# A helical minibinder against Armatimonas very-short-patch-repair endonuclease

Target, the endonuclease or one domain of it: MTPTEAEETLWEMLRGKRLAGLRFRRQHAYETYIFDFYCPEFRLIIEVDGGYHNSELQAEKDTERDNYLASCGFRIVRLTNSEVLHQLPLTLAKIIEATNRIVPPPGGG

Starting binder, 64 residues: MSFEELRDIILLIIAVLAFVKFLIRRRGESGESPEEIIEYIKEYIKFMLKWLRRRMRRRRRRQQ

Predicted structure:
């Protein structure tokens, strides 16, 4: 799957530990899920959403997925393409804030 | 200077300040050297300036 412009833009900042020495992986697989970006140190999932929630059924499935992943100890940051491309300073601040919370994940690692 | 350009600059300043605060807090936990912190700040600012420059160019092209 070809990454979007937003995904490529974000990866330019995240790769090589550029963002405060944090290690990120792209297209990280967990069970049946594939995350756009993942930071193991904080169990942080970053999803860059194309902005299409065109049904309540789709939104319900997304909520169930997010609730399950949160119960597994993941932190989730959901971004739109517009946020990444046009509000990059705010986008990076969201990511950094998600790492500021010291809420231990299950299993302690 | 347009209001949108001012808004972008203010957001950049806020983002840099938030990043510096994060690095200082992290330093207390991880013991990173001052040199490492300076490098992280330089990389962050470099990317923010690149992004700001790109936005200013795009805005001017749209208006012609």
């Amino acid at each position: 799957m070809t990454p979007t412009e937003a995904e490529e833009t974000l990866w330019e900042m995240l790769r090589g530990k550029r963002l405060a020495g944090l290690r990120f992986r792209r297209q990280h697989a967990y069970e049946t899920y594939i995350f756009d970006f993942y930071c193991p140190e904080f169990r942080l999932i970053i999803e860059v959403d194309g902005g299409y929630h065109n049904s309540e059924l789709q939104a319900e499935k997304d909520t169930e997925r997010d609730n399950y992943l949160a119960s597994c100890g993941f932190r989730i940051v959901r971004l739109t393409n517009s946020e990444v491309l046009h509000q990059l300073p705010l986008t990076l601040a969201k990511i950094i804030e998600a790492t500021n919370r010291i809420v231990p994940p299950p299993g302690g690692g | 200077m347009s209001f949108e350009e001012l808004r972008d600059i203010i957001l950049l300043i806020i983002a840099v300040l938030a990043f510096v605060k994060f690095l200082i807090r992290r330093r207390g936990e991880s013991g990173e050297s001052p040199e490492e912190i300076i490098e992280y700040i330089k990389e962050y600012i470099k990317f923010m300036l690149k992004w700001l420059r790109r936005r200013m160019r795009r805005r001017r092209r749209r208006q012609q």

The site spanned two helical stretches of the target, one carrying E12 and M13 and the other running from L85 to N100, along with the K17–L22 loop and F42. The binder's first helix lay against target L19, A20, P89 and I96, and its second ran from that loop past target M13 and L92 to H86.

All structures and binding outcomes here were computed, and none came from an experiment. Each variant was compared with the reference, the best design up to that point, and its substitutions were kept only where stated.

## Around target R18 and V103

The first variant, E43D, shortened a second-helix glutamate that grazed target R18. Computed binding stayed about level. D43 made no lasting contact, suggesting that the original touch mattered little.

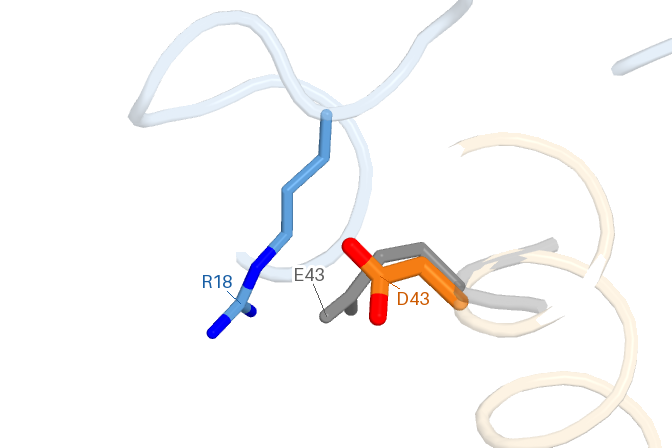
E43D near target R18, with the old side chain gray, the new one orange and target residues blue. The close-ups each come from a single predicted structure, whose polar contacts are dashed; only those that persist from model to model count as bonds in the text.

R7I and R25K came together in the first helix, where R7 had no stable contact and R25 brushed target N100 and I102. The prediction hardly moved. I7 stayed clear of the target, while K25 rested against target V103 and preserved the positive charge.

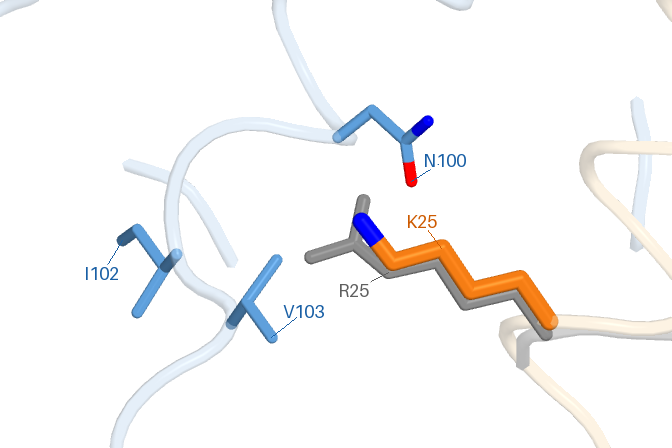
R25K with target N100, I102 and V103.

E32H changed a binder loop residue that skimmed target A20, and Y44R replaced a second-helix tyrosine lying against target M13, L19 and L92. The variant was less likely to bind, by the model, and had no reliable pose. Placing a charge among three hydrophobic side chains was the likelier cause, though E32H was never tested alone.

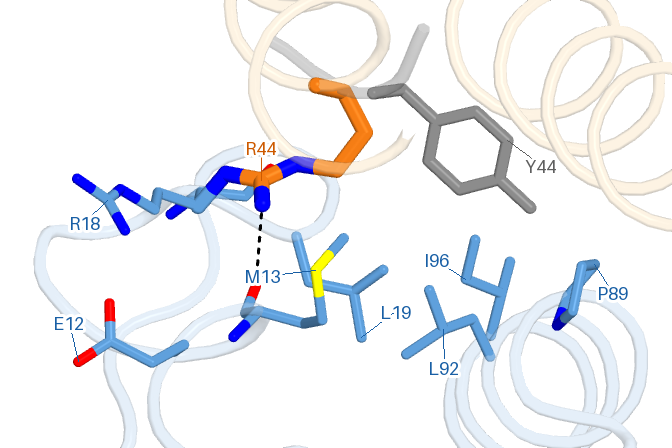
Y44R among target E12, M13, R18, L19, P89, L92 and I96.

E29W enlarged a first-helix residue without steady contacts, while F47V shrank a second-helix ring resting on target E12 and M13. The pair came out even in the prediction. W29 reached target V103, and V47 lay against target M13 and R18. The ring at 47 seemed dispensable here, unless the tryptophan offset its loss.

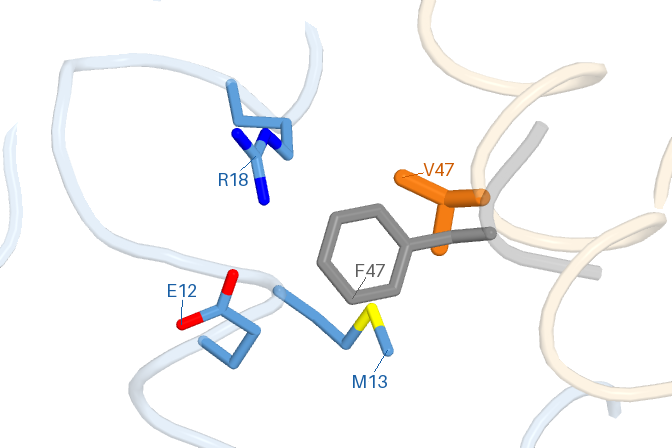
F47V beside target E12, M13 and R18.

## Around target P89 and L92

L12F altered a first-helix leucine at the edge of target P89. Its partner, W51F, replaced a second-helix tryptophan that covered target H86, L88 and P89 and hydrogen-bonded to the backbone of target L85. Computed binding went down, and the binder could not be placed with confidence. Phenylalanine is smaller than tryptophan and lacks its NH donor, which may explain the decline, although L12F could have contributed.

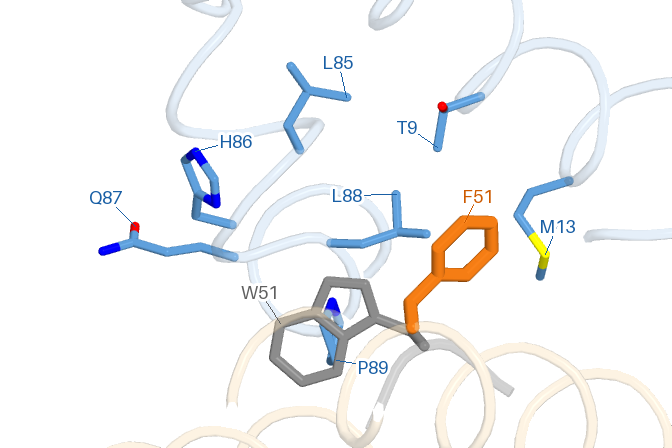
W51F with target T9, M13, L85, H86, Q87, L88 and P89.

The next variant combined R7E, at a position making no contact, with L12W, again at the margin of target P89. It was about as likely to bind as the reference, by the model. E7 found no partner and W12 only grazed the proline. This apparent tolerance of bulk at 12 pointed toward W51F as the previous variant's problem.

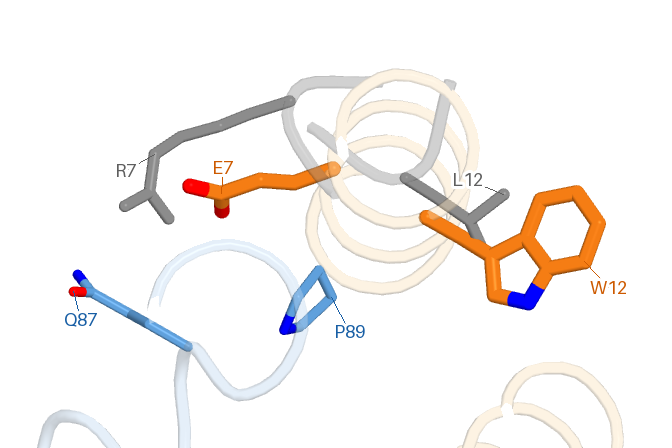
L12W and R7E, with target Q87 and P89.

Y44M, made alone, exchanged the tyrosine on target M13, L19 and L92 for methionine. Computed binding went up, and this variant became the reference. M44 touched target M13, R18 and L92, and binder F22 gained a contact with target T99. A flexible side chain without a polar hydroxyl may have suited this largely hydrophobic patch better.

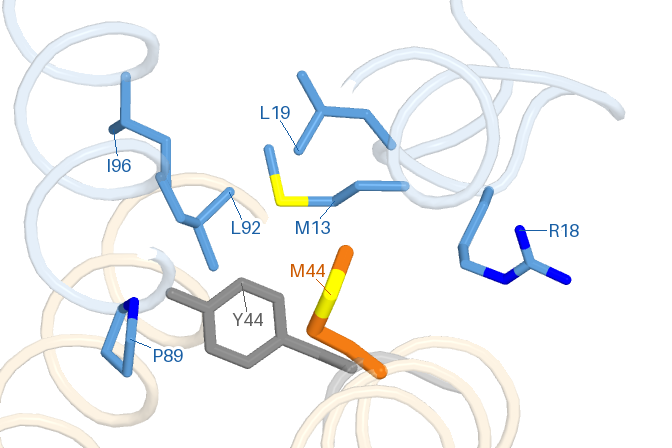
Y44M among target M13, R18, L19, P89, L92 and I96.

F47R replaced a ring that now contacted target E12, M13, R18 and L88. The prediction was essentially unchanged. R47 still lay against target M13 and R18, presumably through its aliphatic stem, although its charge came close to the like charge of that arginine.

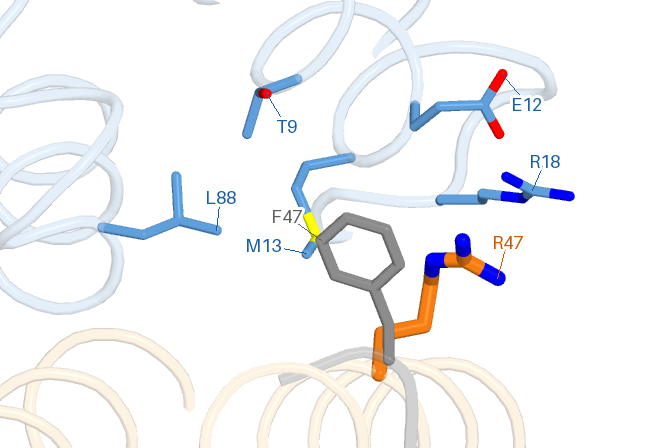
F47R with target T9, E12, M13, R18 and L88.

L23I changed a first-helix contact with target A20, and M48E replaced a second-helix methionine nestled against target L88, P89 and L92. The variant came out far behind in the prediction, with no dependable pose. Burying a carboxylate is costly, so M48E was a stronger suspect than the conservative L23I, though the two were not separated.

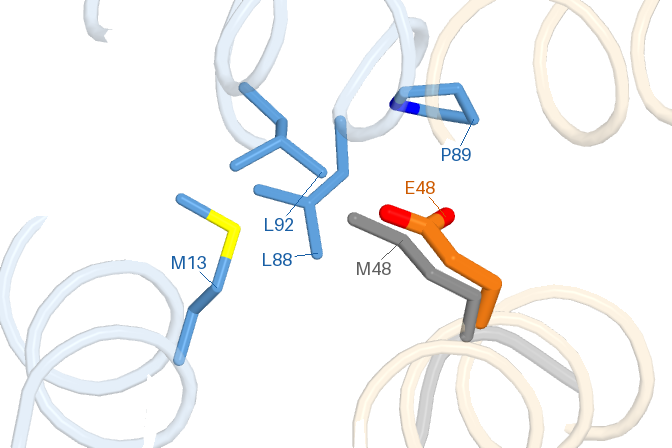
M48E with target M13, L88, P89 and L92, the variant laid onto the earlier design's pose.

A18Y enlarged a first-helix alanine that just reached target I96, while M48T shortened the methionine on target L88, P89 and L92. Computed binding fell. Y18 met target A93 and E97, but T48 only skimmed target L92, and binder M44 and F47 lost touch with target R18. Threonine was probably too short and polar for the space, though the tyrosine may also have shifted the binder.

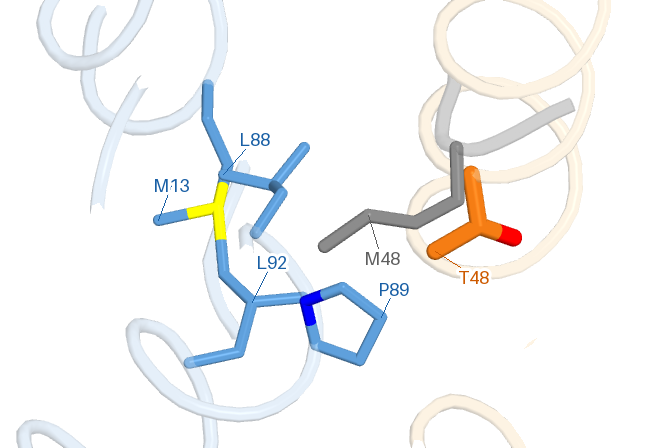
M48T with target M13, L88, P89 and L92.

## Target H86 and the surfaces beside I96

F22V reduced a first-helix ring that contacted target A20, L22, F42, I96 and T99. With it came R55V, removing a second-helix arginine that lay against target H86 and hydrogen-bonded to it. By the model, this pair was less likely to bind. V22 reached only target I96 and E97, and V55 had no steady partner, so either loss could have been responsible.

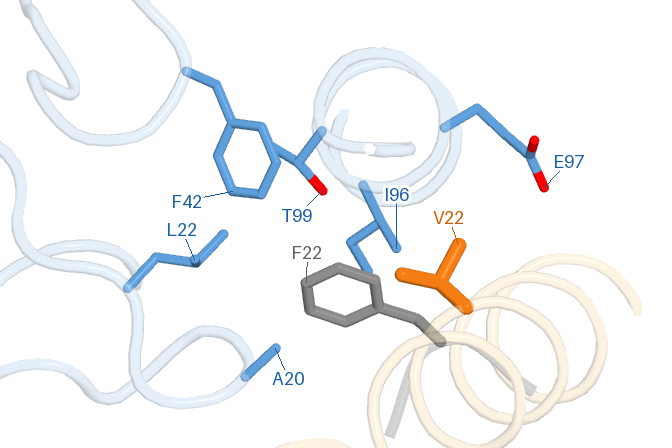
F22V with target A20, L22, F42, I96, E97 and T99.

M44S replaced the methionine on target M13, R18 and L92, and R55Q changed the arginine at target H86. The variant came out behind in the prediction. S44 hydrogen-bonded to the backbone of target R18 but gave up the hydrophobic contacts, while Q55 merely brushed target L85. The new bond apparently could not make up for what the two positions lost.

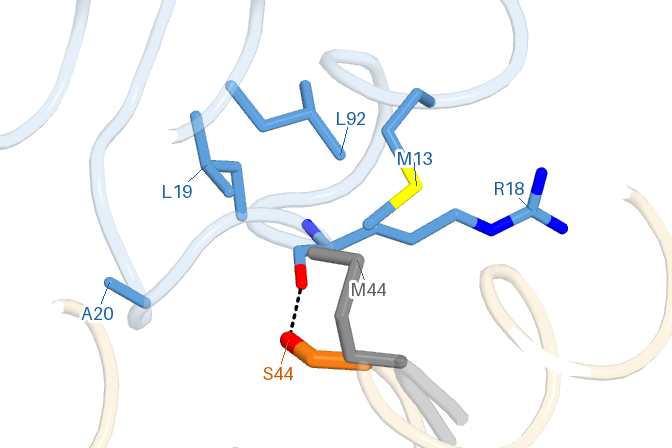
M44S with target M13, R18, L19, A20 and L92.

Q63R changed a residue near the binder's C-terminus that had no stable target contact. Computed binding held steady, consistent with R63 also remaining out of reach.

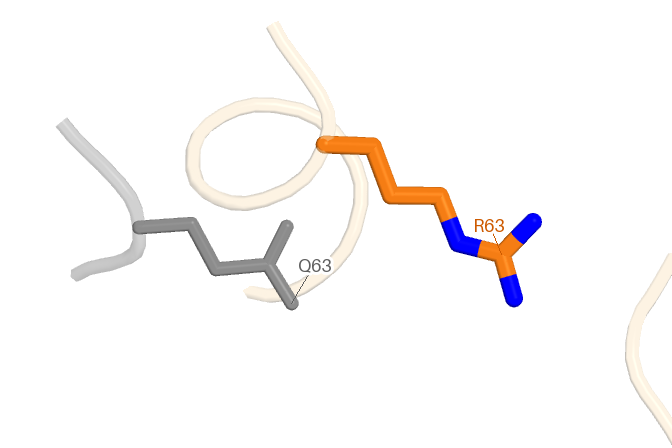
Q63R, with the old binder laid onto the new pose and no target residue close enough to draw.

W51M was a single substitution of the tryptophan covering target H86, L88 and P89. Computed binding went down sharply, and no trustworthy pose emerged. Together with the W51F variant, this suggested that the position needed the broad, rigid indole rather than just any hydrophobic group.

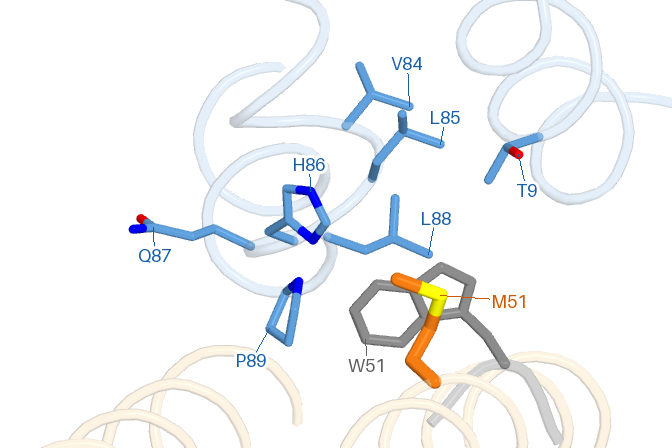
W51M with target T9, V84, L85, H86, Q87, L88 and P89.

## The target's R18–A20 loop and E41

F19A removed a first-helix ring from target L19 and I96, while M44F put a ring in place of the methionine on target M13, R18 and L92. This variant came out far ahead in the prediction and became the reference. F44 settled against target L19 and L92, A19 lightly touched target A20 and I96, and binder A18 gained a contact with target A93. Trimming one side chain may have made room for the other beside target L19, but neither substitution could be credited alone.

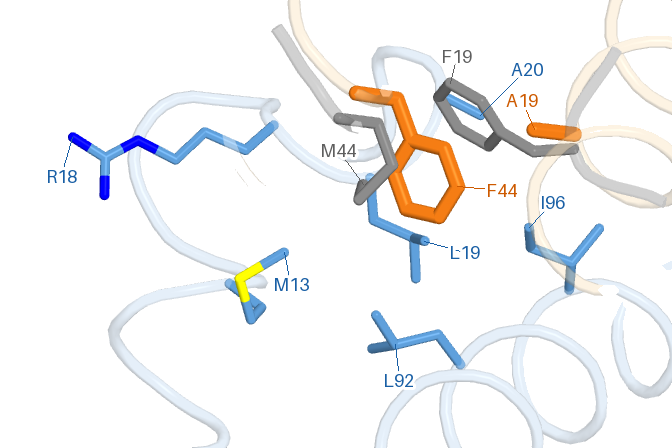
M44F and F19A with target M13, R18, L19, A20, L92 and I96.

F47R was tried again in this background, where the phenylalanine touched target M13 and R18. This time computed binding went down. R47 kept both contacts and added a hydrogen bond to the backbone of target R18, while again approaching its positive charge. Repulsion may have contributed, but it was also present when F47R was tolerated, so the contacts did not explain the difference.

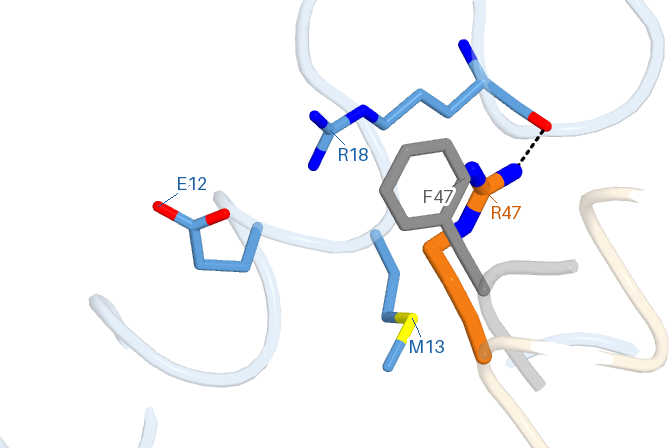
F47R beside target E12, M13 and R18.

R26K replaced a first-helix arginine salt-bridged to target E41, and R62A changed a residue without contacts near the binder's C-terminus. The variant was more likely to bind, by the model, and became the reference. Neither K26 nor A62 held a steady target contact, which left the gain unexplained.

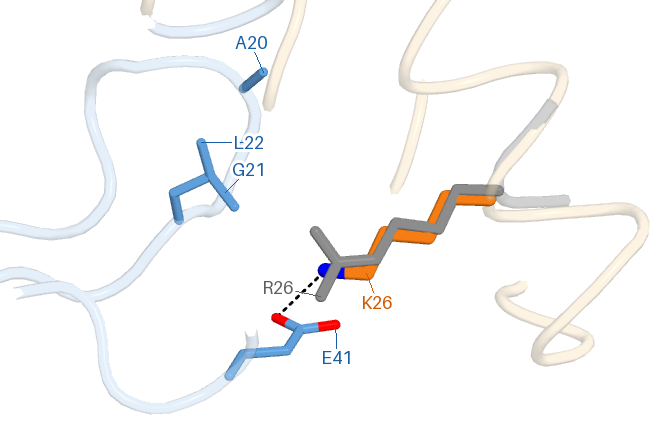
R26K with target A20, G21, L22 and E41.

## The complex as a whole

That last variant was the best overall. It carried F19A, R26K, Y44F and R62A relative to the start, came out far ahead of it in the prediction, and had a confidently modelled interface.

Final binder: MSFEELRDIILLIIAVLAAVKFLIRKRGESGESPEEIIEYIKEFIKFMLKWLRRRMRRRRRAQQ

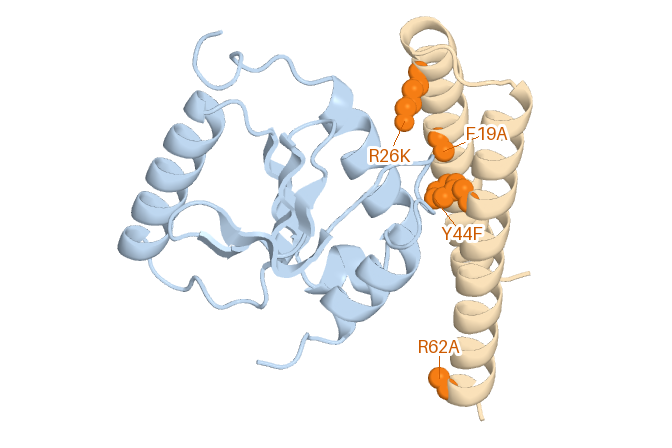
The final complex, with the target pale blue, the binder pale orange and side chains that differ from the start as orange spheres.

The predictions favored a hydrophobic core on the binder's second helix. W51 on target L88 and P89 had the clearest support, since its replacement alone sharply lowered computed binding. Position 48 appeared to need a long nonpolar side chain against target M13, P89 and L92. Position 44 did best as phenylalanine on target L19 and L92, paired with alanine at binder position 19.

Around this core, the favored design kept F22 against target A20, L22, F42, I96 and T99, and R55 on target H86, though neither was tested in isolation. Binder K50 formed a salt bridge with target E12, but the bridge to target E41 appeared unnecessary, and binder positions 7, 43 and 63 tolerated the changes tried. The predictions argued against shrinking W51, placing charged or small polar residues at 44 or 48, and, with A19 and F44 in place, putting arginine at 47 beside target R18.